User: The target is a general stress protein from Bacillaceae: MQKIESVEQFEQLIESGDTFTLLKHSLTCPISQAAYEEYEKFTEENPDEKSYYLTVQDSRPLSTYIAEKYQVKHESPQAFLFHNKVVAWHASHWKITYNTLEKVTEEIK

The starting nanobody is: EVQLVESGGGLVQPGRSLTLSCAASGFTLSDFGYGWYRQAPGKQRELVAAIEDGEISYADSVKGRFTISRDNAKNSIYLQMNSLRPEDTALYYCAALDEDTDRFYWGQGTQVTVSS

The two are predicted to dock like this:
Amino acid sequence: MQKIESVEQFEQLIESGDTFTLLKHSLTCPISQAAYEEYEKFTEENPDEKSYYLTVQDSRPLSTYIAEKYQVKHESPQAFLFHNKVVAWHASHWKITYNTLEKVTEEIK
Amino acid sequence: EVQLVESGGGLVQPGRSLTLSCAASGFTLSDFGYGWYRQAPGKQRELVAAIEDGEISYADSVKGRFTISRDNAKNSIYLQMNSLRPEDTALYYCAALDEDTDRFYWGQGTQVTVSS
């Protein structure tokens, strides 16, 4: 999985038209650490999926930008599936699991 | 004021069961997510089980052995621990998540010791 930090990086991903996942990760949150571990397992077992993450501590402007553009309340941790340049799915907190990520990425195909 | 009080810990033999309870006050149970964490000596606190928006998750190490549940009428959550192993020895914490503010609250912990 690849870290992104800026709105410019994010918009390049959106403009490519690819389907991808993004995790908003908080370095200081125990719930976010659990979600990060689930996401890492997902990316390791699904290398063909385009997978990204940001840390809120390093990329607060990007985190805010995504919430405002797509009208999805910021939460931490929070995972997104972007498909056809829109949010196709999102989940937060303990709902971010390996099985959920597998399910939603398979269903979009 | 949000308060979480754990109980039900103790010393048990391997293979036995315990039920932990967490009494919540200062908030309505249905407005929050809930979880159990544990911390073994010298290790980081780790998630054991959680309930959020009717969805339940478990750590891989406890799946099939532990069950989280809640009772809204008693404003309490529970952790049923079956087939206990020495590696389950830890201080167990109840946790609550205010999903609107992302604020996270801990109890003081209840000790579980699994030993022959």

All structures and binding effects discussed here are predictions, not measurements.

Numbering each chain sequentially, what does changing the binder's Gly33 to Met do?

Advisor: It is predicted to weaken binding. Gly33, in CDR1, only grazes the target's Trp94. Methionine adds a long side chain where there was none, but the variant cannot be placed reliably, so the cause is unclear.

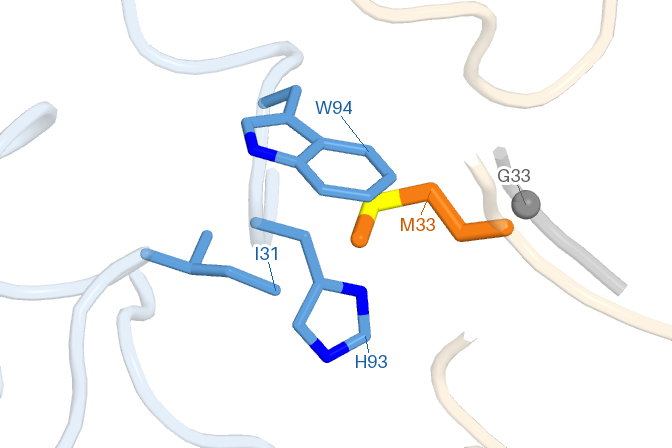
Gly33 to Met is overlaid on the earlier pose, with old in gray, new in orange, and the target's Ile31, His93 and Trp94 in blue. Here and below, any dashes link polar atoms that lie close in one sampled model; the text counts only contacts that most of the models share.

User: What about Ala50 to Ile, in CDR2?

Advisor: The modelled interaction gets weaker. The alanine's methyl group rests against the target's Trp94. Isoleucine's position is uncertain, but a larger, branched side chain may not fit so close to that ring.

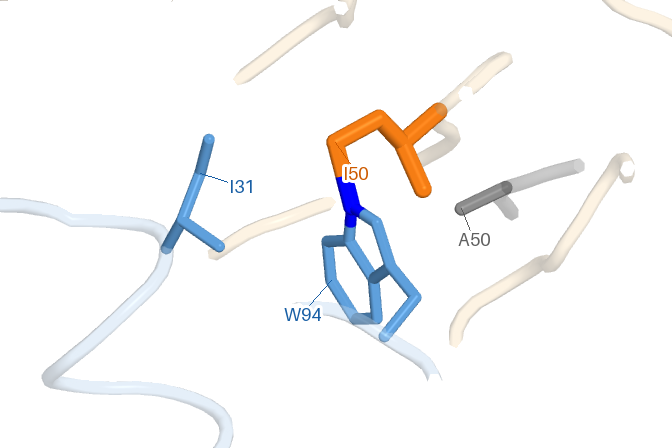
Ala50 to Ile is shown with the target's Ile31 and Trp94.

User: And Asp100 to Asn, in CDR3?

Advisor: Predicted binding is about the same, so the starting design remains the running best. Asp100 hydrogen-bonds to the target's Lys73 through its own backbone, while asparagine only brushes that lysine. Neither the bond nor the charge appears decisive here.

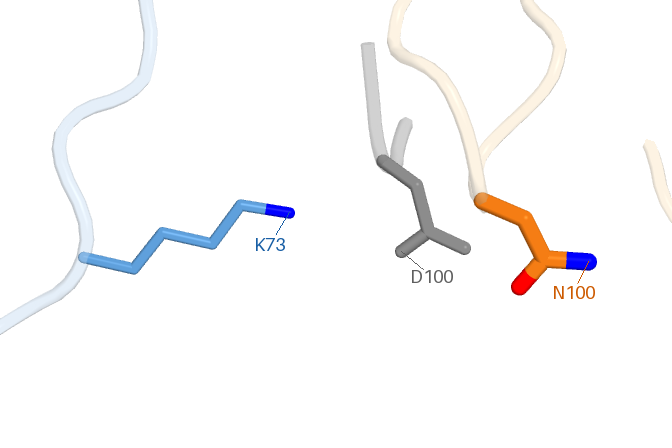
Asp100 to Asn appears beside the target's Lys73.

User: Suppose CDR3 takes both Asp100 to Tyr and Asp102 to Tyr.

Advisor: Together they are predicted to impair binding. Besides Asp100's backbone bond, the original loop uses Asp102 to hydrogen-bond to the target's His93 and Ser76 backbone. Bulky rings may disrupt this polar arrangement, though the new pose is uncertain and neither substitution can be singled out.

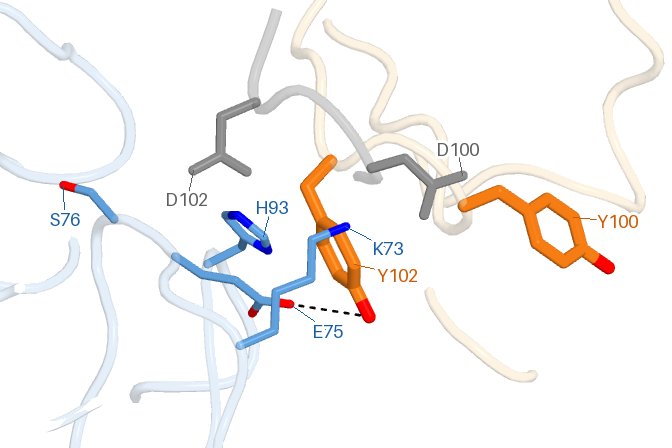
Asp100 to Tyr and Asp102 to Tyr are drawn with the target's Lys73, Glu75, Ser76 and His93.

User: How does Asp53 to Ala fare in CDR2?

Advisor: It is predicted to diminish binding. Asp53 forms a salt bridge with the target's Lys95. No dependable pose emerges for the variant, but alanine has no charge to pair with lysine, which probably accounts for the loss.

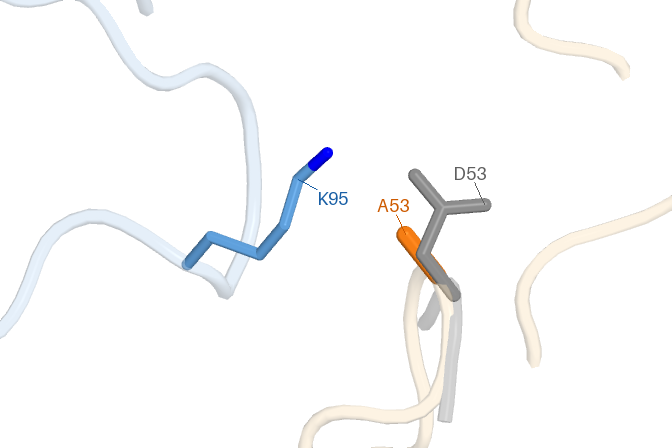
Asp53 to Ala is overlaid on the earlier pose near the target's Lys95.

User: Back in CDR1, what about Gly33 to Trp?

Advisor: The modelled interaction is roughly as strong as before, and the substitution is not kept. What replaces glycine's faint contact with the target's Trp94 is unresolved. Since tryptophan is larger than methionine, bulk alone cannot explain the methionine result.

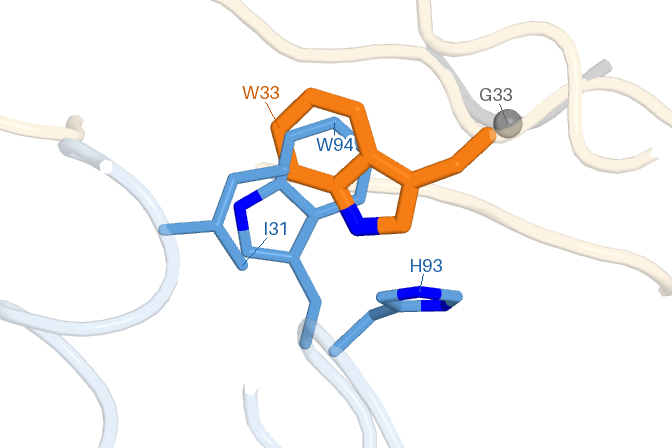
Gly33 to Trp is overlaid on the earlier pose with the target's Ile31, His93 and Trp94.

User: What happens with Leu97 to Met, in CDR3?

Advisor: Predicted binding weakens. Leu97 nestles against the target's Ile31, His93 and Trp94. Methionine is also hydrophobic, but it has no well-defined placement, suggesting that leucine's compact, branched shape matters.

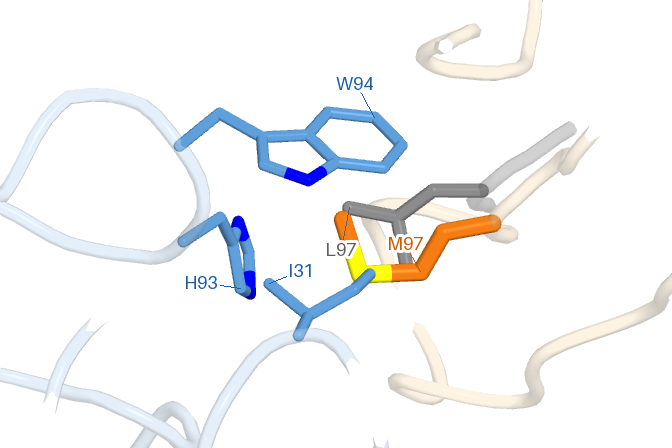
Leu97 to Met is shown among the target's Ile31, His93 and Trp94.

User: And Leu97 to Asn at the same position?

Advisor: This too is predicted to impair binding. Its contacts are uncertain, but a polar amide is probably a poor replacement for leucine against the target's Ile31 and Trp94, because burying it costs hydrogen bonds to water.

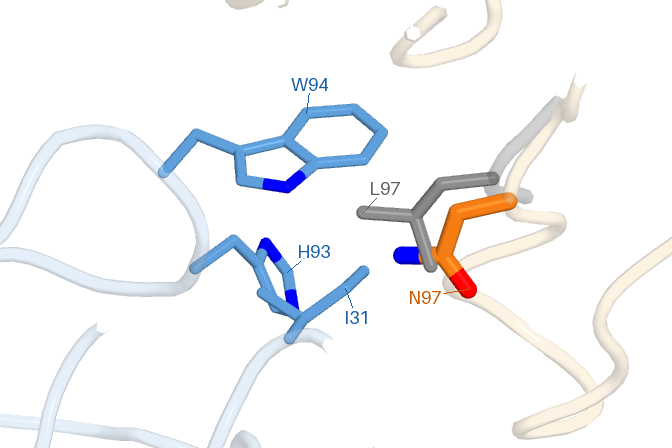
Asn replacing Leu97 is overlaid on the earlier pose by the target's Ile31, His93 and Trp94.

User: What does the binder's Asp53 to Thr do?

Advisor: It makes the modelled interaction weaker, and leaves the pose in doubt. Threonine can hydrogen-bond but cannot reproduce the salt bridge to the target's Lys95. Taken with alanine, this suggests that the position needs a charge.

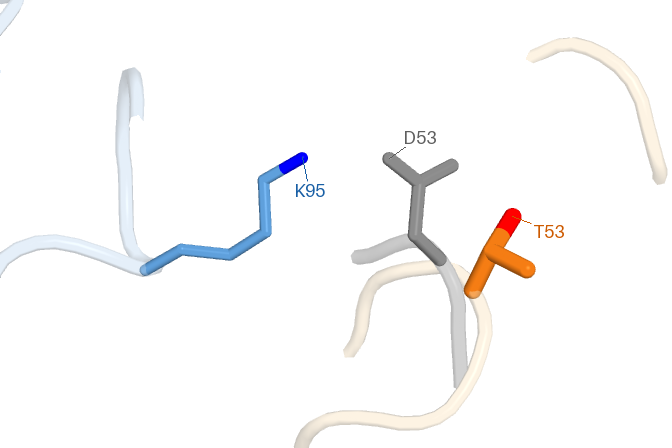
Asp53 to Thr is overlaid on the earlier pose beside the target's Lys95.

User: How about Ser57 to Pro, in CDR2?

Advisor: Predicted binding is essentially unchanged, so serine stays. It skims the target's Trp94 and Thr97, whereas the proline ring lies more fully against both. Closer contact does not always bring a predicted gain.

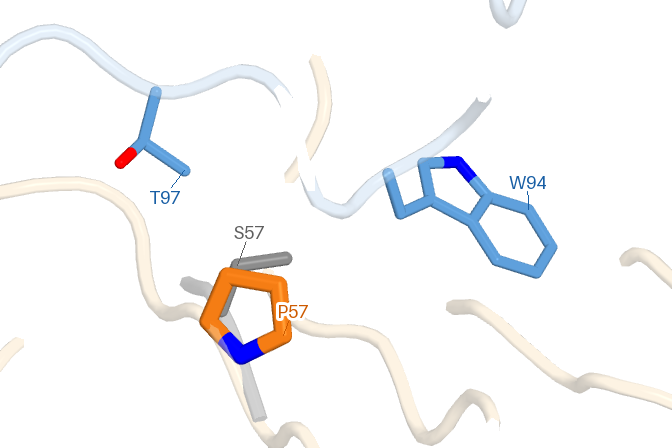
Ser57 to Pro appears with the target's Trp94 and Thr97.

User: What if CDR3 carries Glu99 to Tyr with Asp100 to Tyr?

Advisor: The pair is predicted to diminish binding. Glu99 lightly contacts the target's Glu75 and His93, and Asp100's backbone bonds to the target's Lys73. Adjacent tyrosines might distort the loop, but their placement is unreliable and their effects cannot be separated.

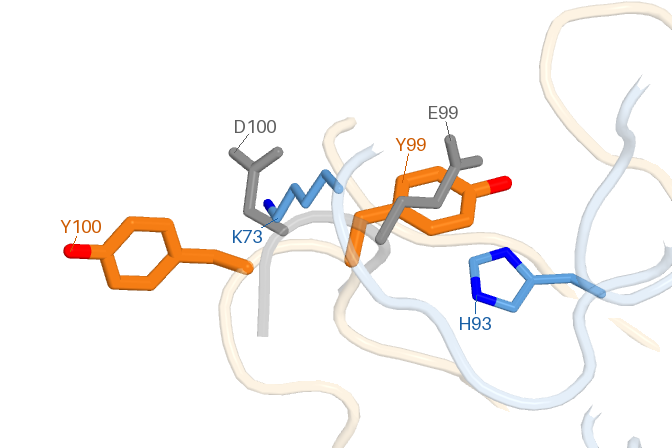
Glu99 to Tyr and Asp100 to Tyr are shown with the target's Lys73 and His93.

User: And Glu55 to Met in CDR2, with Asp100 to Glu in CDR3?

Advisor: The modelled interaction gets stronger, and this variant becomes the running best. Met55 lies against the target's Lys95 as glutamate did, and Glu100 keeps the backbone bond to the target's Lys73. Methionine may suit the hydrocarbon stem of lysine, but the contacts are much the same and do not show which substitution helps.

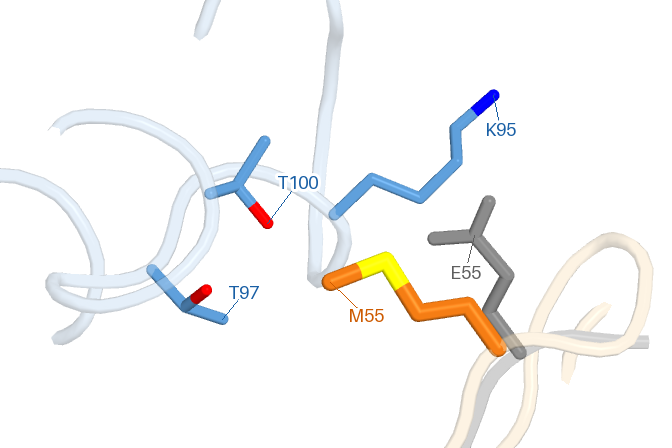
Glu55 to Met is drawn with the target's Lys95, Thr97 and Thr100.

User: On that design, what does Glu52 to Leu do in CDR2?

Advisor: It is predicted to weaken binding greatly. Glu52 sits against the target's His93 and Lys95, hydrogen-bonding to that histidine and to the backbone of the target's Trp94. The variant has no trustworthy pose, and leucine's side chain can make neither bond, a likely reason for the drop.

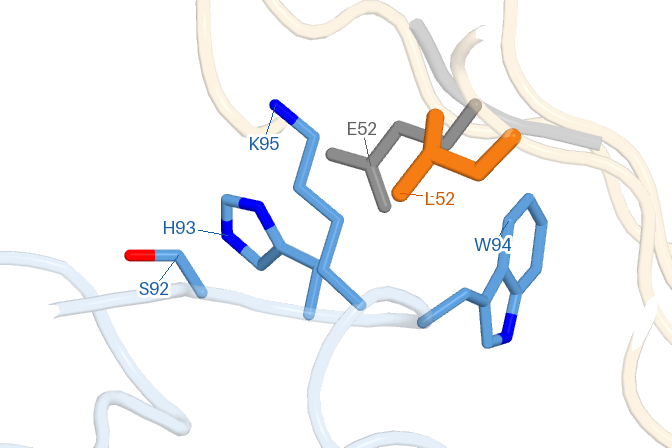
Glu52 to Leu is shown beside the target's Ser92, His93, Trp94 and Lys95.

User: What about Glu99 to Thr, in CDR3?

Advisor: This is predicted to improve binding, and Thr99 joins the running best. Old and new residues alike make only glancing contact with the target's Lys73 and Glu75, so the contacts do not explain the gain. Removing a negative charge near that glutamate is one possibility.

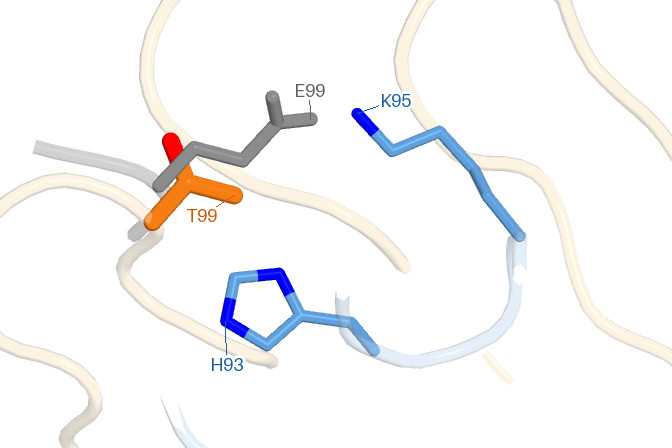
Glu99 to Thr appears with the target's His93 and Lys95.

User: Suppose Gly35 to Glu in CDR1 comes with Asp102 to Leu in CDR3.

Advisor: The modelled interaction becomes far weaker, with no clear binding geometry. Gly35 lies just within reach of the target's Trp94, where glutamate could introduce crowding and a buried charge. Leucine also lacks the carboxylate that Asp102 offers the target's Ser76 backbone and His93. Either substitution, or both, could be responsible.

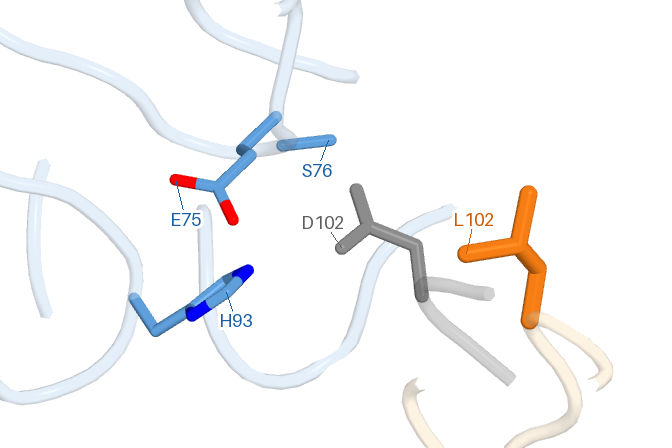
Asp102 to Leu is overlaid on the earlier pose with the target's Glu75, Ser76 and His93.

User: How does the binder's Asp102 to Glu compare?

Advisor: It is predicted to boost binding greatly and is carried into the running best. Glu102 keeps the hydrogen bonds to the target's Ser76 backbone and His93, and now also rests against the target's Glu75, although their like charges remain close. Elsewhere, the binder's Met55 gains contact with the target's Thr97. The extra methylene may let the carboxylate reach its partners with less strain.

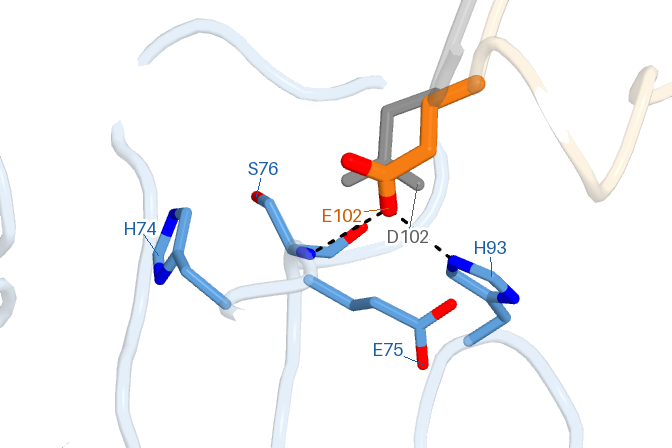
Asp102 to Glu is shown with the target's His74, Glu75, Ser76 and His93.

User: What follows from changing that Glu102 to Leu?

Advisor: Predicted binding weakens sharply. Leucine's location is unsettled, but its side chain cannot hydrogen-bond to the target's Ser76 or His93. Hydrophobic bulk seems a poor substitute at this polar site.

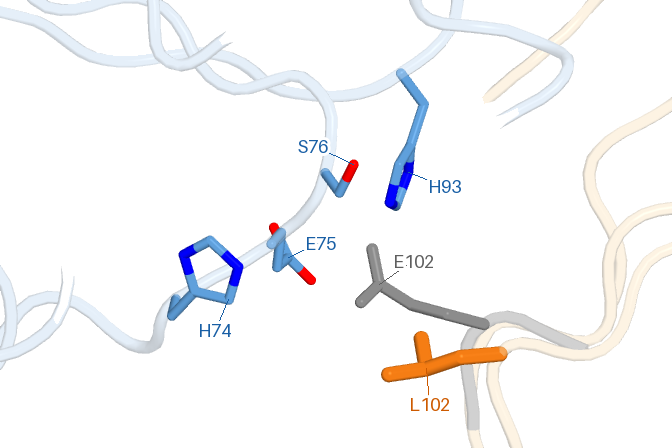
Glu102 to Leu is overlaid on the earlier pose near the target's His74, Glu75, Ser76 and His93.

User: And Asp53 to Tyr, in CDR2?

Advisor: It is predicted to impair binding severely. A large neutral ring replaces the salt-bridge partner of the target's Lys95, and the pose becomes uncertain. Lost charge fits the alanine, threonine and tyrosine results alike, and size may add to the cost here.

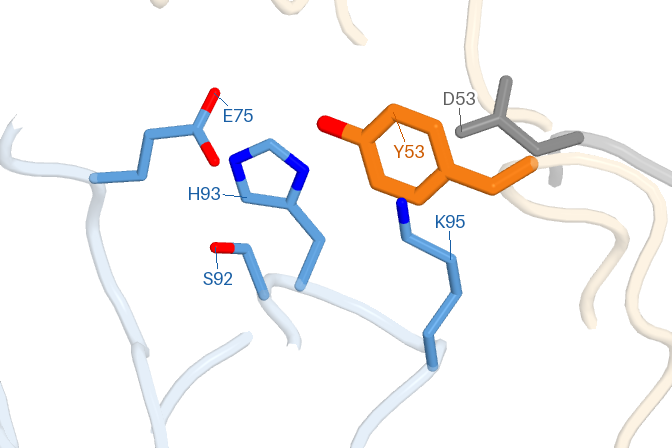
Asp53 to Tyr is overlaid on the earlier pose with the target's Glu75, Ser92, His93 and Lys95.

User: What about Glu102 to Thr, in CDR3?

Advisor: The modelled interaction gets much weaker, so glutamate stays. Threonine cannot be positioned with confidence, but it is short and neutral, and its hydroxyl probably cannot replace the carboxylate's bonds to the target's Ser76 and His93.

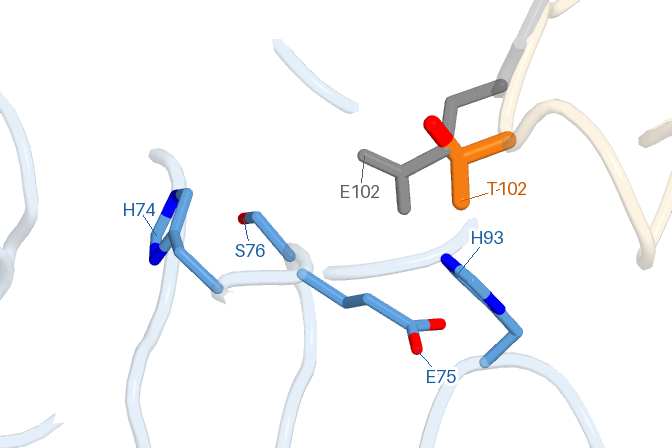
Glu102 to Thr is drawn beside the target's His74, Glu75, Ser76 and His93.

User: Which design ranks highest overall?

Advisor: The variant combining Glu55 to Met, Glu99 to Thr, Asp100 to Glu and Asp102 to Glu. It is predicted to bind far more strongly than the starting design, and its interface is modelled with confidence.

Its sequence is: EVQLVESGGGLVQPGRSLTLSCAASGFTLSDFGYGWYRQAPGKQRELVAAIEDGMISYADSVKGRFTISRDNAKNSIYLQMNSLRPEDTALYYCAALDTETERFYWGQGTQVTVSS

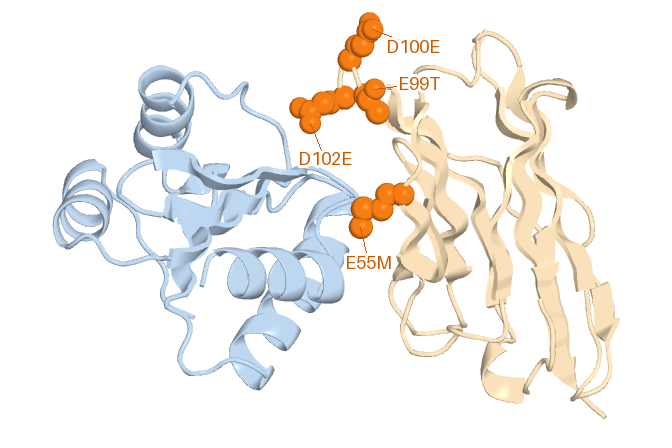
The whole complex shows the target in pale blue and the binder in pale orange, with side chains that differ from the start as orange spheres.

User: What does this target want from a binder?

Advisor: The predictions favor a close-fitting hydrophobic surface around the target's Trp94 and Ile31, with a small alanine at binder position 50 and a branched leucine at 97. The binder's Tyr37, Leu47, Phe104 and Trp106 extend that surface toward the target's Pro30 and Ala34, and its Asp60 forms a salt bridge with the target's Lys41, though no variant tests these positions.

Around that core, the predictions favor acidic side chains with specific partners. The binder's Glu52 bonds to the target's His93 and Trp94 backbone, and its Asp53 pairs with the target's Lys95. At binder position 102, which meets the target's Ser76 and His93, glutamate does far better than aspartate. Threonine is preferred to glutamate at binder position 99, while Met55 and Glu100 are supported only as a pair.

The predictions argue against neutral replacements at binder positions 52, 53 and 102, isoleucine at 50, methionine at 33, methionine or asparagine at 97, and tyrosine pairs at 99 and 100 or 100 and 102.